Client: The target is the bacterial mRNA interferase HigB.

Target sequence: MGETILRIISKKKLRDYYLSNVQAEIPLTERYYKMLDAKAANIFELRQVFNSVDSVYGYTVFNVGGNNYRLITAIHYNTQTCYVRTIWTHAEYDKSINKDKLKRGDL

Starting minibinder: DEEDAEDLARHIAKVAREAVRQGGRSRRLISLLRFLIRIDRRRFGGRPELVRRLAEELRDDPAAGEFFLRIARQE

Consultant: The structures are computed rather than measured, so every effect on binding is a prediction too.

Client: What happens with p.Leu8Tyr and p.Glu18Ser in the binder?

Consultant: That candidate ranks far worse than the starting design, which remains the parent, the best design so far. In the binder's first helix, Leu8 rests against target Tyr33 and Glu18 against target Ile26. The candidate cannot be placed reliably on HigB, so its contacts are unknown, and either mutation could be responsible.

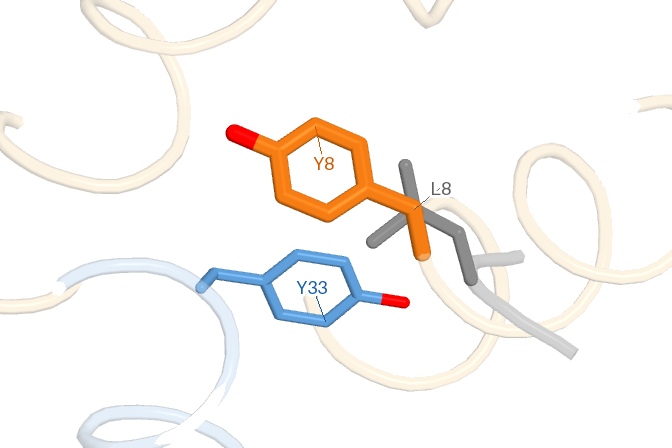
Binder p.Leu8Tyr beside target Tyr33, with the old side chain gray, the new one orange and the target's residues blue. In every panel, a dashed line is a polar contact in that particular model; the text follows the consensus of the predictions, so the two can differ.

Client: What about p.Ile39Val?

Consultant: It is predicted to be harmless, but no improvement, so the parent stays. Ile39, in the binder's second helix, leans on target Tyr33, and valine reaches the same ring despite being a carbon smaller.

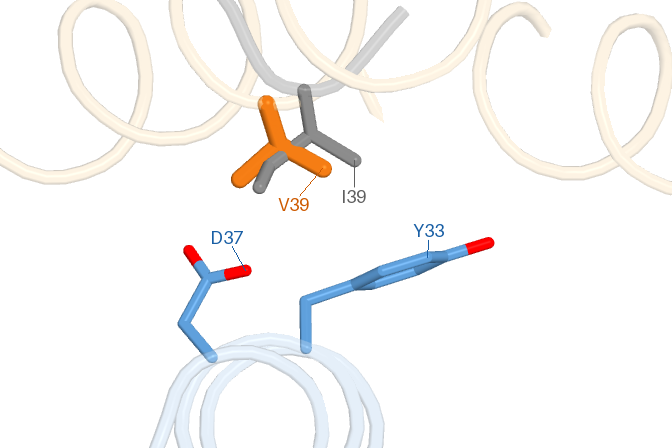
Binder p.Ile39Val with target Tyr33 and Asp37.

Client: And p.Leu8Arg together with p.Ile39Val?

Consultant: The modelled interaction gets weaker. Arg8 still meets target Tyr33, but Val39 now only grazes it. Binder Asp4 loses its salt bridge to target Lys11, while binder Arg43 gains a hydrogen bond to the backbone of target Leu36. Since valine alone changes little, arginine is the likelier cause.

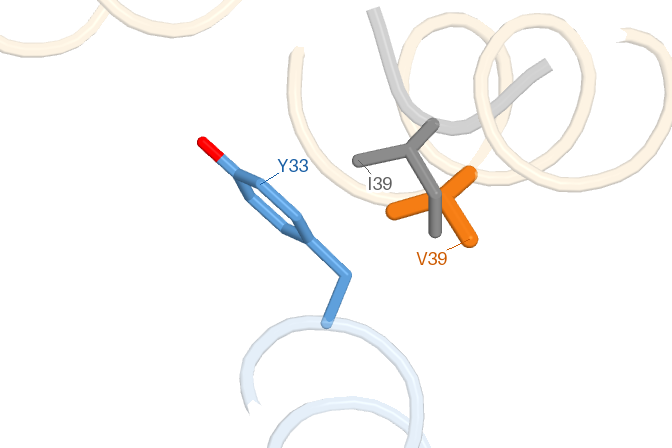
Binder p.Ile39Val next to target Tyr33.

Client: How does p.Phe35Gln fare?

Consultant: It is predicted to bind far more weakly. Phe35, in the second helix, lies against target Tyr33 and Lys34. With glutamine there is no dependable bound arrangement, which suggests that a polar amide cannot replace the ring's broad nonpolar surface.

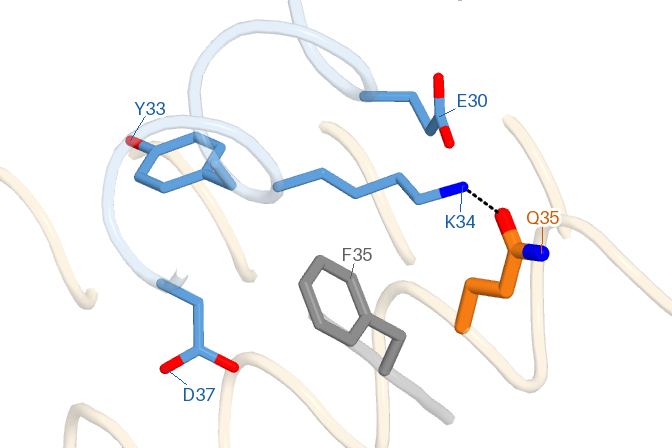
Binder p.Phe35Gln among target Glu30, Tyr33, Lys34 and Asp37.

Client: What does p.Arg28Asn do?

Consultant: This candidate ranks far worse. Arg28, also in the second helix, only brushes target Glu30, and the asparagine version has no trustworthy placement. Losing a positive charge near that acid may matter, but so slight a contact does not explain so large a drop.

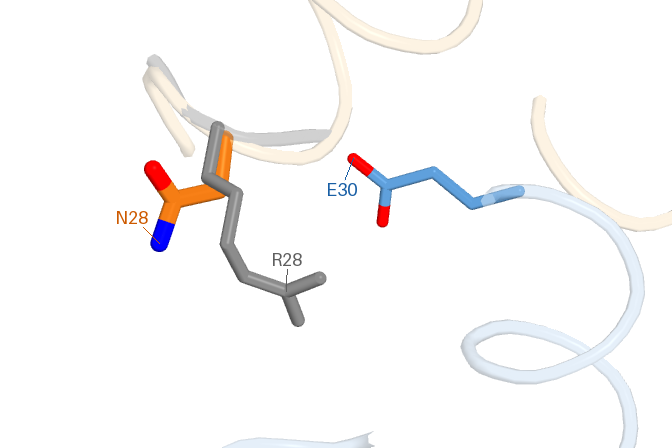
Binder p.Arg28Asn near target Glu30.

Client: How about p.Ile39Phe with p.Gly46Pro?

Consultant: The modelled interaction gets much stronger, and this becomes the parent. Where isoleucine touches only target Tyr33, Phe39 also reaches target Leu36 and Asp37, although binder His11 loses its hydrogen bond to target Thr29. Binder position 46 is in a loop, with no lasting target contact before or after. The larger ring is a plausible cause, but this pair alone cannot assign credit.

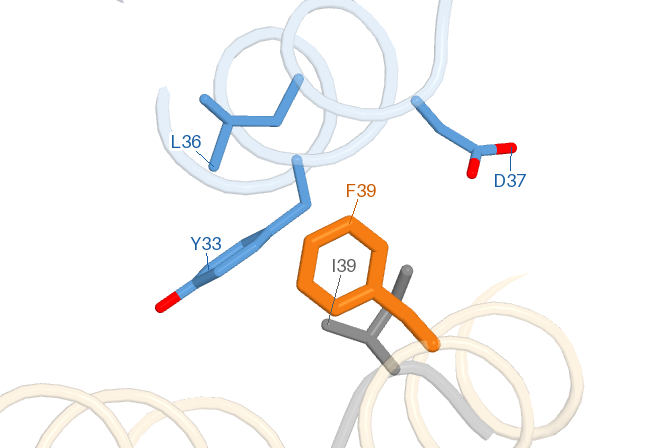
Binder p.Ile39Phe with target Tyr33, Leu36 and Asp37.

Client: On that parent, what does p.Asp4Glu do?

Consultant: The ranking hardly moves, and the mutation is not kept. Asp4, in the first helix, pairs with target Lys11, whereas the longer glutamate finds no steady partner. Binder His11 gains a hydrogen bond to that lysine, which may compensate.

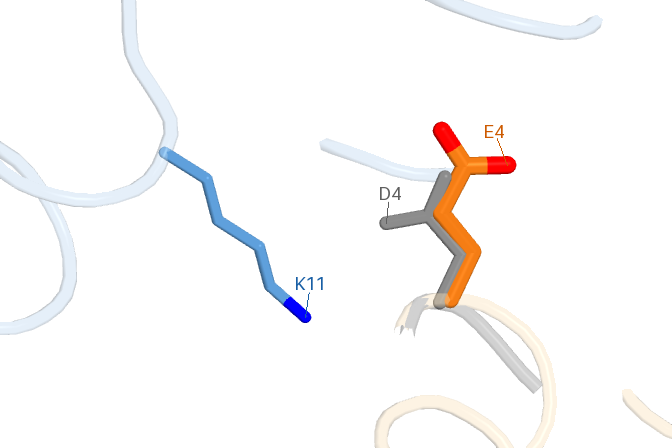
Binder p.Asp4Glu and target Lys11.

Client: And p.His11Gln with p.Phe39Arg?

Consultant: Together they are predicted to be very harmful. His11, in the first helix, sits against target Tyr18, Thr29 and Tyr33. Gln11 keeps the Thr29 packing and hydrogen-bonds to target Lys11, Tyr18 and Thr29, while Arg39 retains only Tyr33. Binder Phe35 leaves target Lys34, and the salt bridges from binder Asp4 to target Lys11 and binder Arg42 to target Asp37 disappear. The new hydrogen bonds apparently cannot repay those losses.

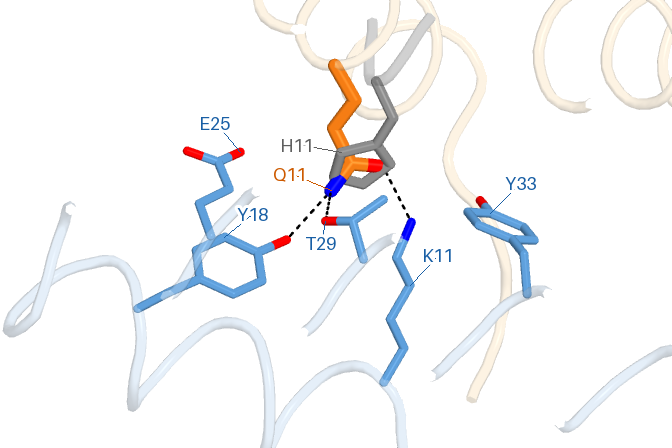
Binder p.His11Gln among target Lys11, Tyr18, Glu25, Thr29 and Tyr33.

Client: What comes of p.Asp4Ile and p.Lys14Ala?

Consultant: This pair is predicted to bind much more weakly. Lys14, in the first helix, packs and forms a salt bridge with target Glu25, and alanine does neither. Ile4 trades the bridge to target Lys11 for contact with target Leu36. The binder shifts, its Arg28 and Leu32 moving from target Glu30 to Ile26, which binder Glu18 leaves. Neither mutation can be blamed alone.

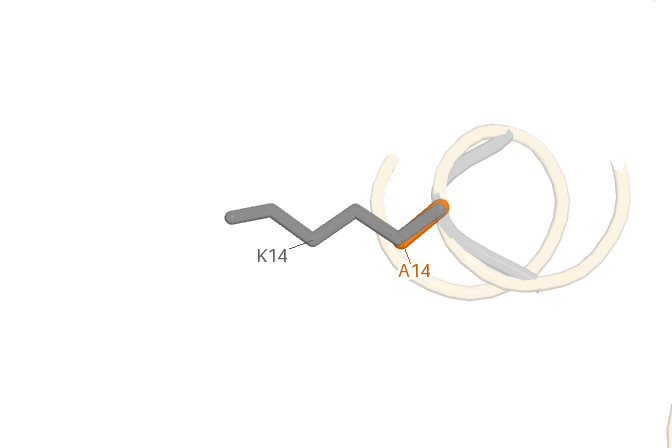
Binder p.Lys14Ala, with the old binder laid onto the new pose.

Client: What about p.Lys14Glu with p.Arg42His?

Consultant: The candidate ranks far worse. Glu14 pairs with target Arg15 in place of Glu25, and in the second helix His42 offers target Asp37 a hydrogen bond instead of a salt bridge. The binder shifts, gaining some contacts but losing others, including its Asp4 bridge to target Lys11. Repulsion between Glu14 and target Glu25 could contribute, though the two effects are not separated.

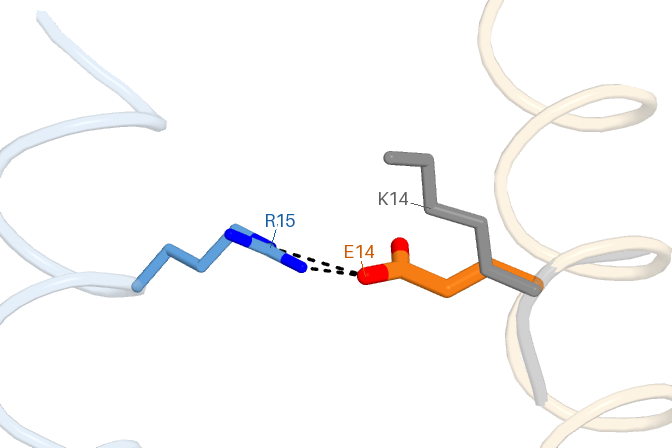
Binder p.Lys14Glu and target Arg15, with the old binder superimposed on the new pose.

Client: And p.Phe39Ile?

Consultant: The modelled interaction gets much weaker. Isoleucine keeps target Tyr33 but gives up target Leu36 and Asp37. Binder His11 regains its hydrogen bond to target Thr29, and binder Arg10 comes close to the like-charged target Arg15. Because Pro46 is still present, this reversal points to Phe39 as the source of the earlier gain, probably through its wider coverage.

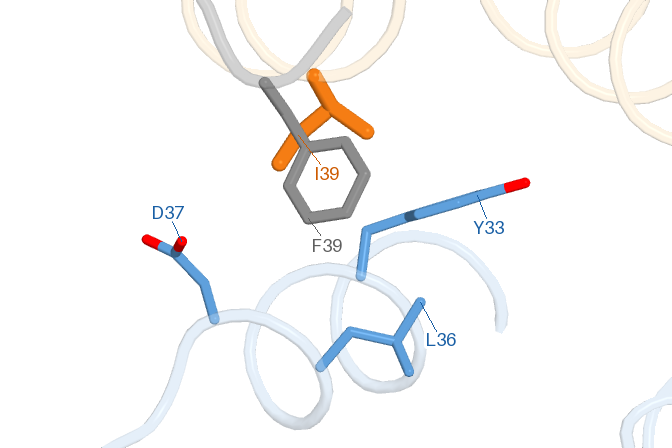
Binder p.Phe39Ile beside target Tyr33, Leu36 and Asp37.

Client: How does p.His11Phe fare?

Consultant: It is predicted to bind more tightly and becomes the parent. Phe11 keeps histidine's contacts with target Thr29 and Tyr33, leaves Tyr18, and adds Ile26 and Glu30. These residues lie on successive turns of a target helix, where a nonpolar ring seems to fit better than polar histidine. Even glutamate offers carbon atoms to pack against.

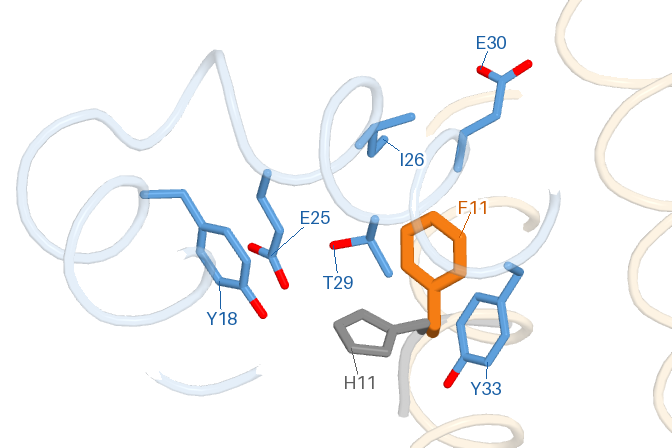
Binder p.His11Phe among target Tyr18, Glu25, Ile26, Thr29, Glu30 and Tyr33.

Client: From there, what about p.Phe11Leu with p.Leu36Gln?

Consultant: That ranks far worse. In the parent, Phe11 spans the target helix from Ile26 to Tyr33, and the binder's own Leu36, in its second helix, also meets Tyr33. No reliable complex emerges for the candidate. Reduced nonpolar cover is a reasonable guess, with each mutation's share unknown.

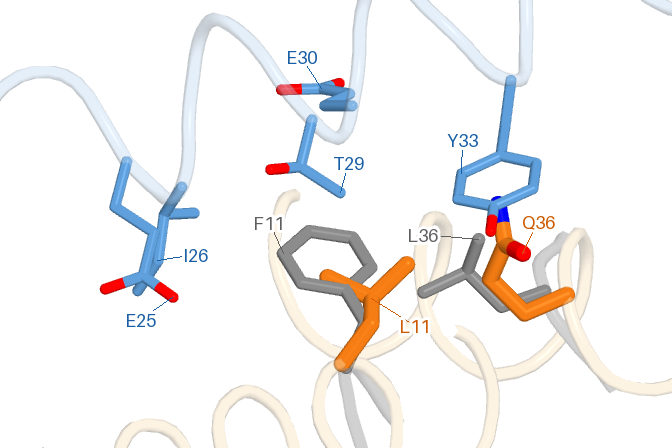
Binder p.Phe11Leu and p.Leu36Gln with target Glu25, Ile26, Thr29, Glu30 and Tyr33.

Client: What does p.Arg43Met do?

Consultant: Predicted binding is about the same, so the parent stays. Arg43, in the second helix, only skims target Ile5 and Leu36, and methionine makes no persistent contact. The position looks peripheral.

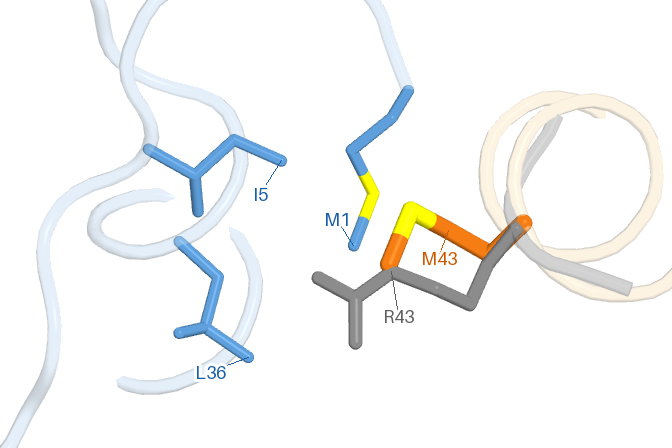
Binder p.Arg43Met near target Met1, Ile5 and Leu36.

Client: And p.Lys14Val?

Consultant: It is predicted to be harmless, though it is not carried forward. Valine loses the salt bridge to target Glu25 but still nestles against Glu25 and Ile26. In this parent, the charge at binder position 14 appears dispensable when the packing survives.

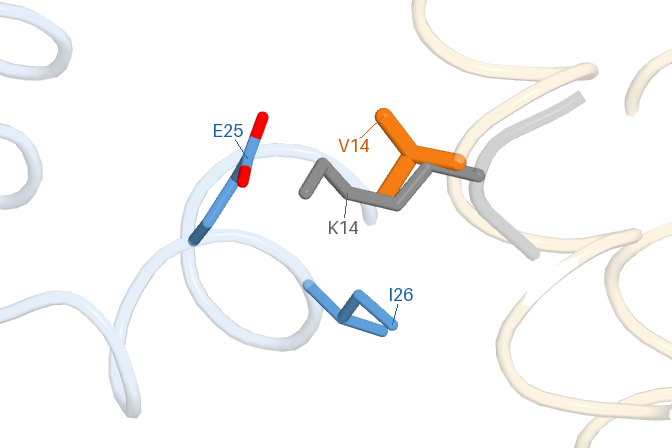
Binder p.Lys14Val with target Glu25 and Ile26.

Client: How about p.Lys14Arg with p.Glu66Arg?

Consultant: The candidate ranks about level with the parent and does not replace it. Arg14 reproduces lysine's contacts with target Glu25 and Ile26, salt bridge included. Position 66, in the binder's fourth helix, has no stable contact with HigB with either charge.

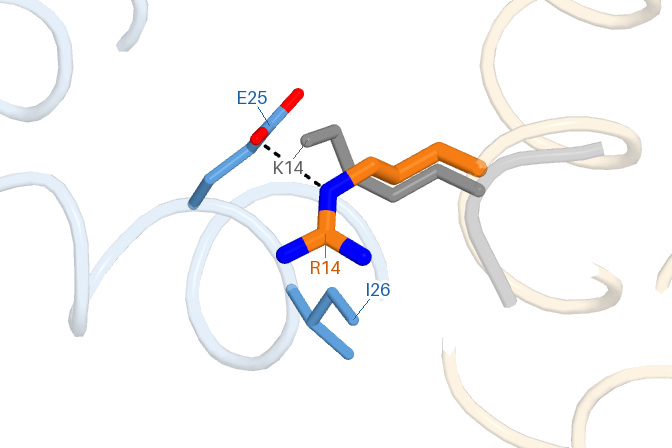
Binder p.Lys14Arg beside target Glu25 and Ile26.

Client: What happens with p.Leu8Tyr alone?

Consultant: The modelled interaction gets weaker. Tyrosine touches target Tyr33 as leucine does, but binder Asp4 loses its bridge to target Lys11, as it does in the Arg8 candidate. Longer, more polar side chains may disturb the fit of this end of the helix.

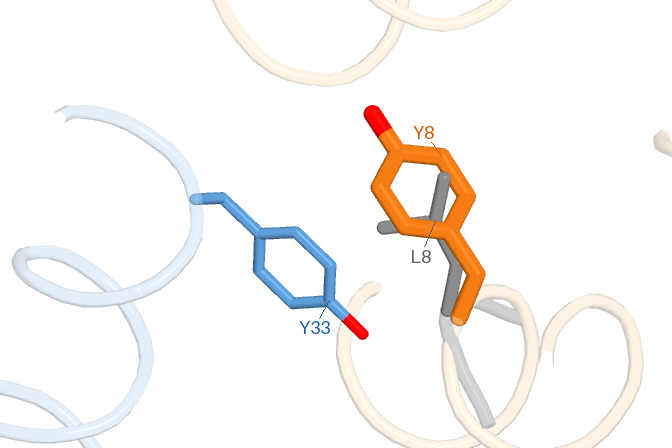
Binder p.Leu8Tyr next to target Tyr33.

Client: And p.Leu8Tyr with p.Phe39Leu?

Consultant: This combination is predicted to be harmful. Position 8 still meets target Tyr33, while Leu39 keeps target Tyr33 and Asp37 but misses target Leu36. Since p.Leu8Tyr already ranks worse alone, the cost of leucine, if any, is unclear.

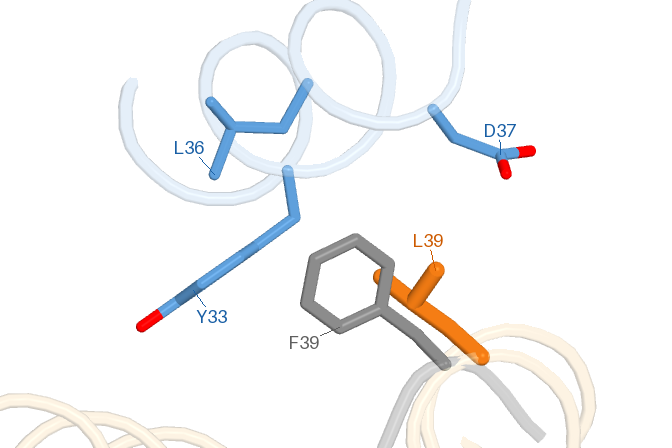
Binder p.Phe39Leu with target Tyr33, Leu36 and Asp37.

Client: Which design is best overall?

Consultant: The one carrying p.His11Phe, p.Ile39Phe and p.Gly46Pro. It ranks far better than the start, and its interface is predicted with confidence.

Final sequence: DEEDAEDLARFIAKVAREAVRQGGRSRRLISLLRFLIRFDRRRFGPRPELVRRLAEELRDDPAAGEFFLRIARQE

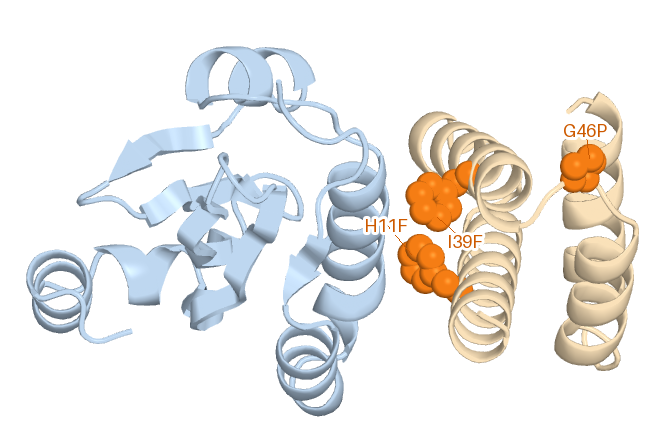
The final complex, with HigB pale blue, the binder pale orange and the side chains from p.His11Phe, p.Ile39Phe and p.Gly46Pro as orange spheres.

Client: So what does HigB want from a binder?

Consultant: The predictions favor broad nonpolar cover of the target's helical surface from Glu25 to Asp37, centered on Tyr33. Binder Leu8, Phe11, Phe35, Leu36 and Phe39 all meet that tyrosine. Phenylalanine is favored over histidine at 11, isoleucine at 39 and glutamine at 35, while leucine is the best option seen at 8. Alongside them, binder Glu18 rests on target Ile26 and binder Leu32 on target Glu30.

Complementary charges surround this patch: binder Asp4 and Asp7 pair with target Lys11, binder Lys14 with target Glu25, and binder Arg42 with target Asp37. There is some latitude here, since binder position 4 accepts glutamate, and position 14 accepts valine or arginine, both of which preserve its packing.

The predictions argue against tyrosine and probably arginine at binder position 8, and against asparagine at 28, although contacts leave that unexplained. Alanine or glutamate at 14, glutamine at 36 and histidine at 42 are suspect, but appear only in paired mutations. Above all, the predictions favor keeping the aromatic rings at 11, 35 and 39 over trading them for smaller or polar side chains.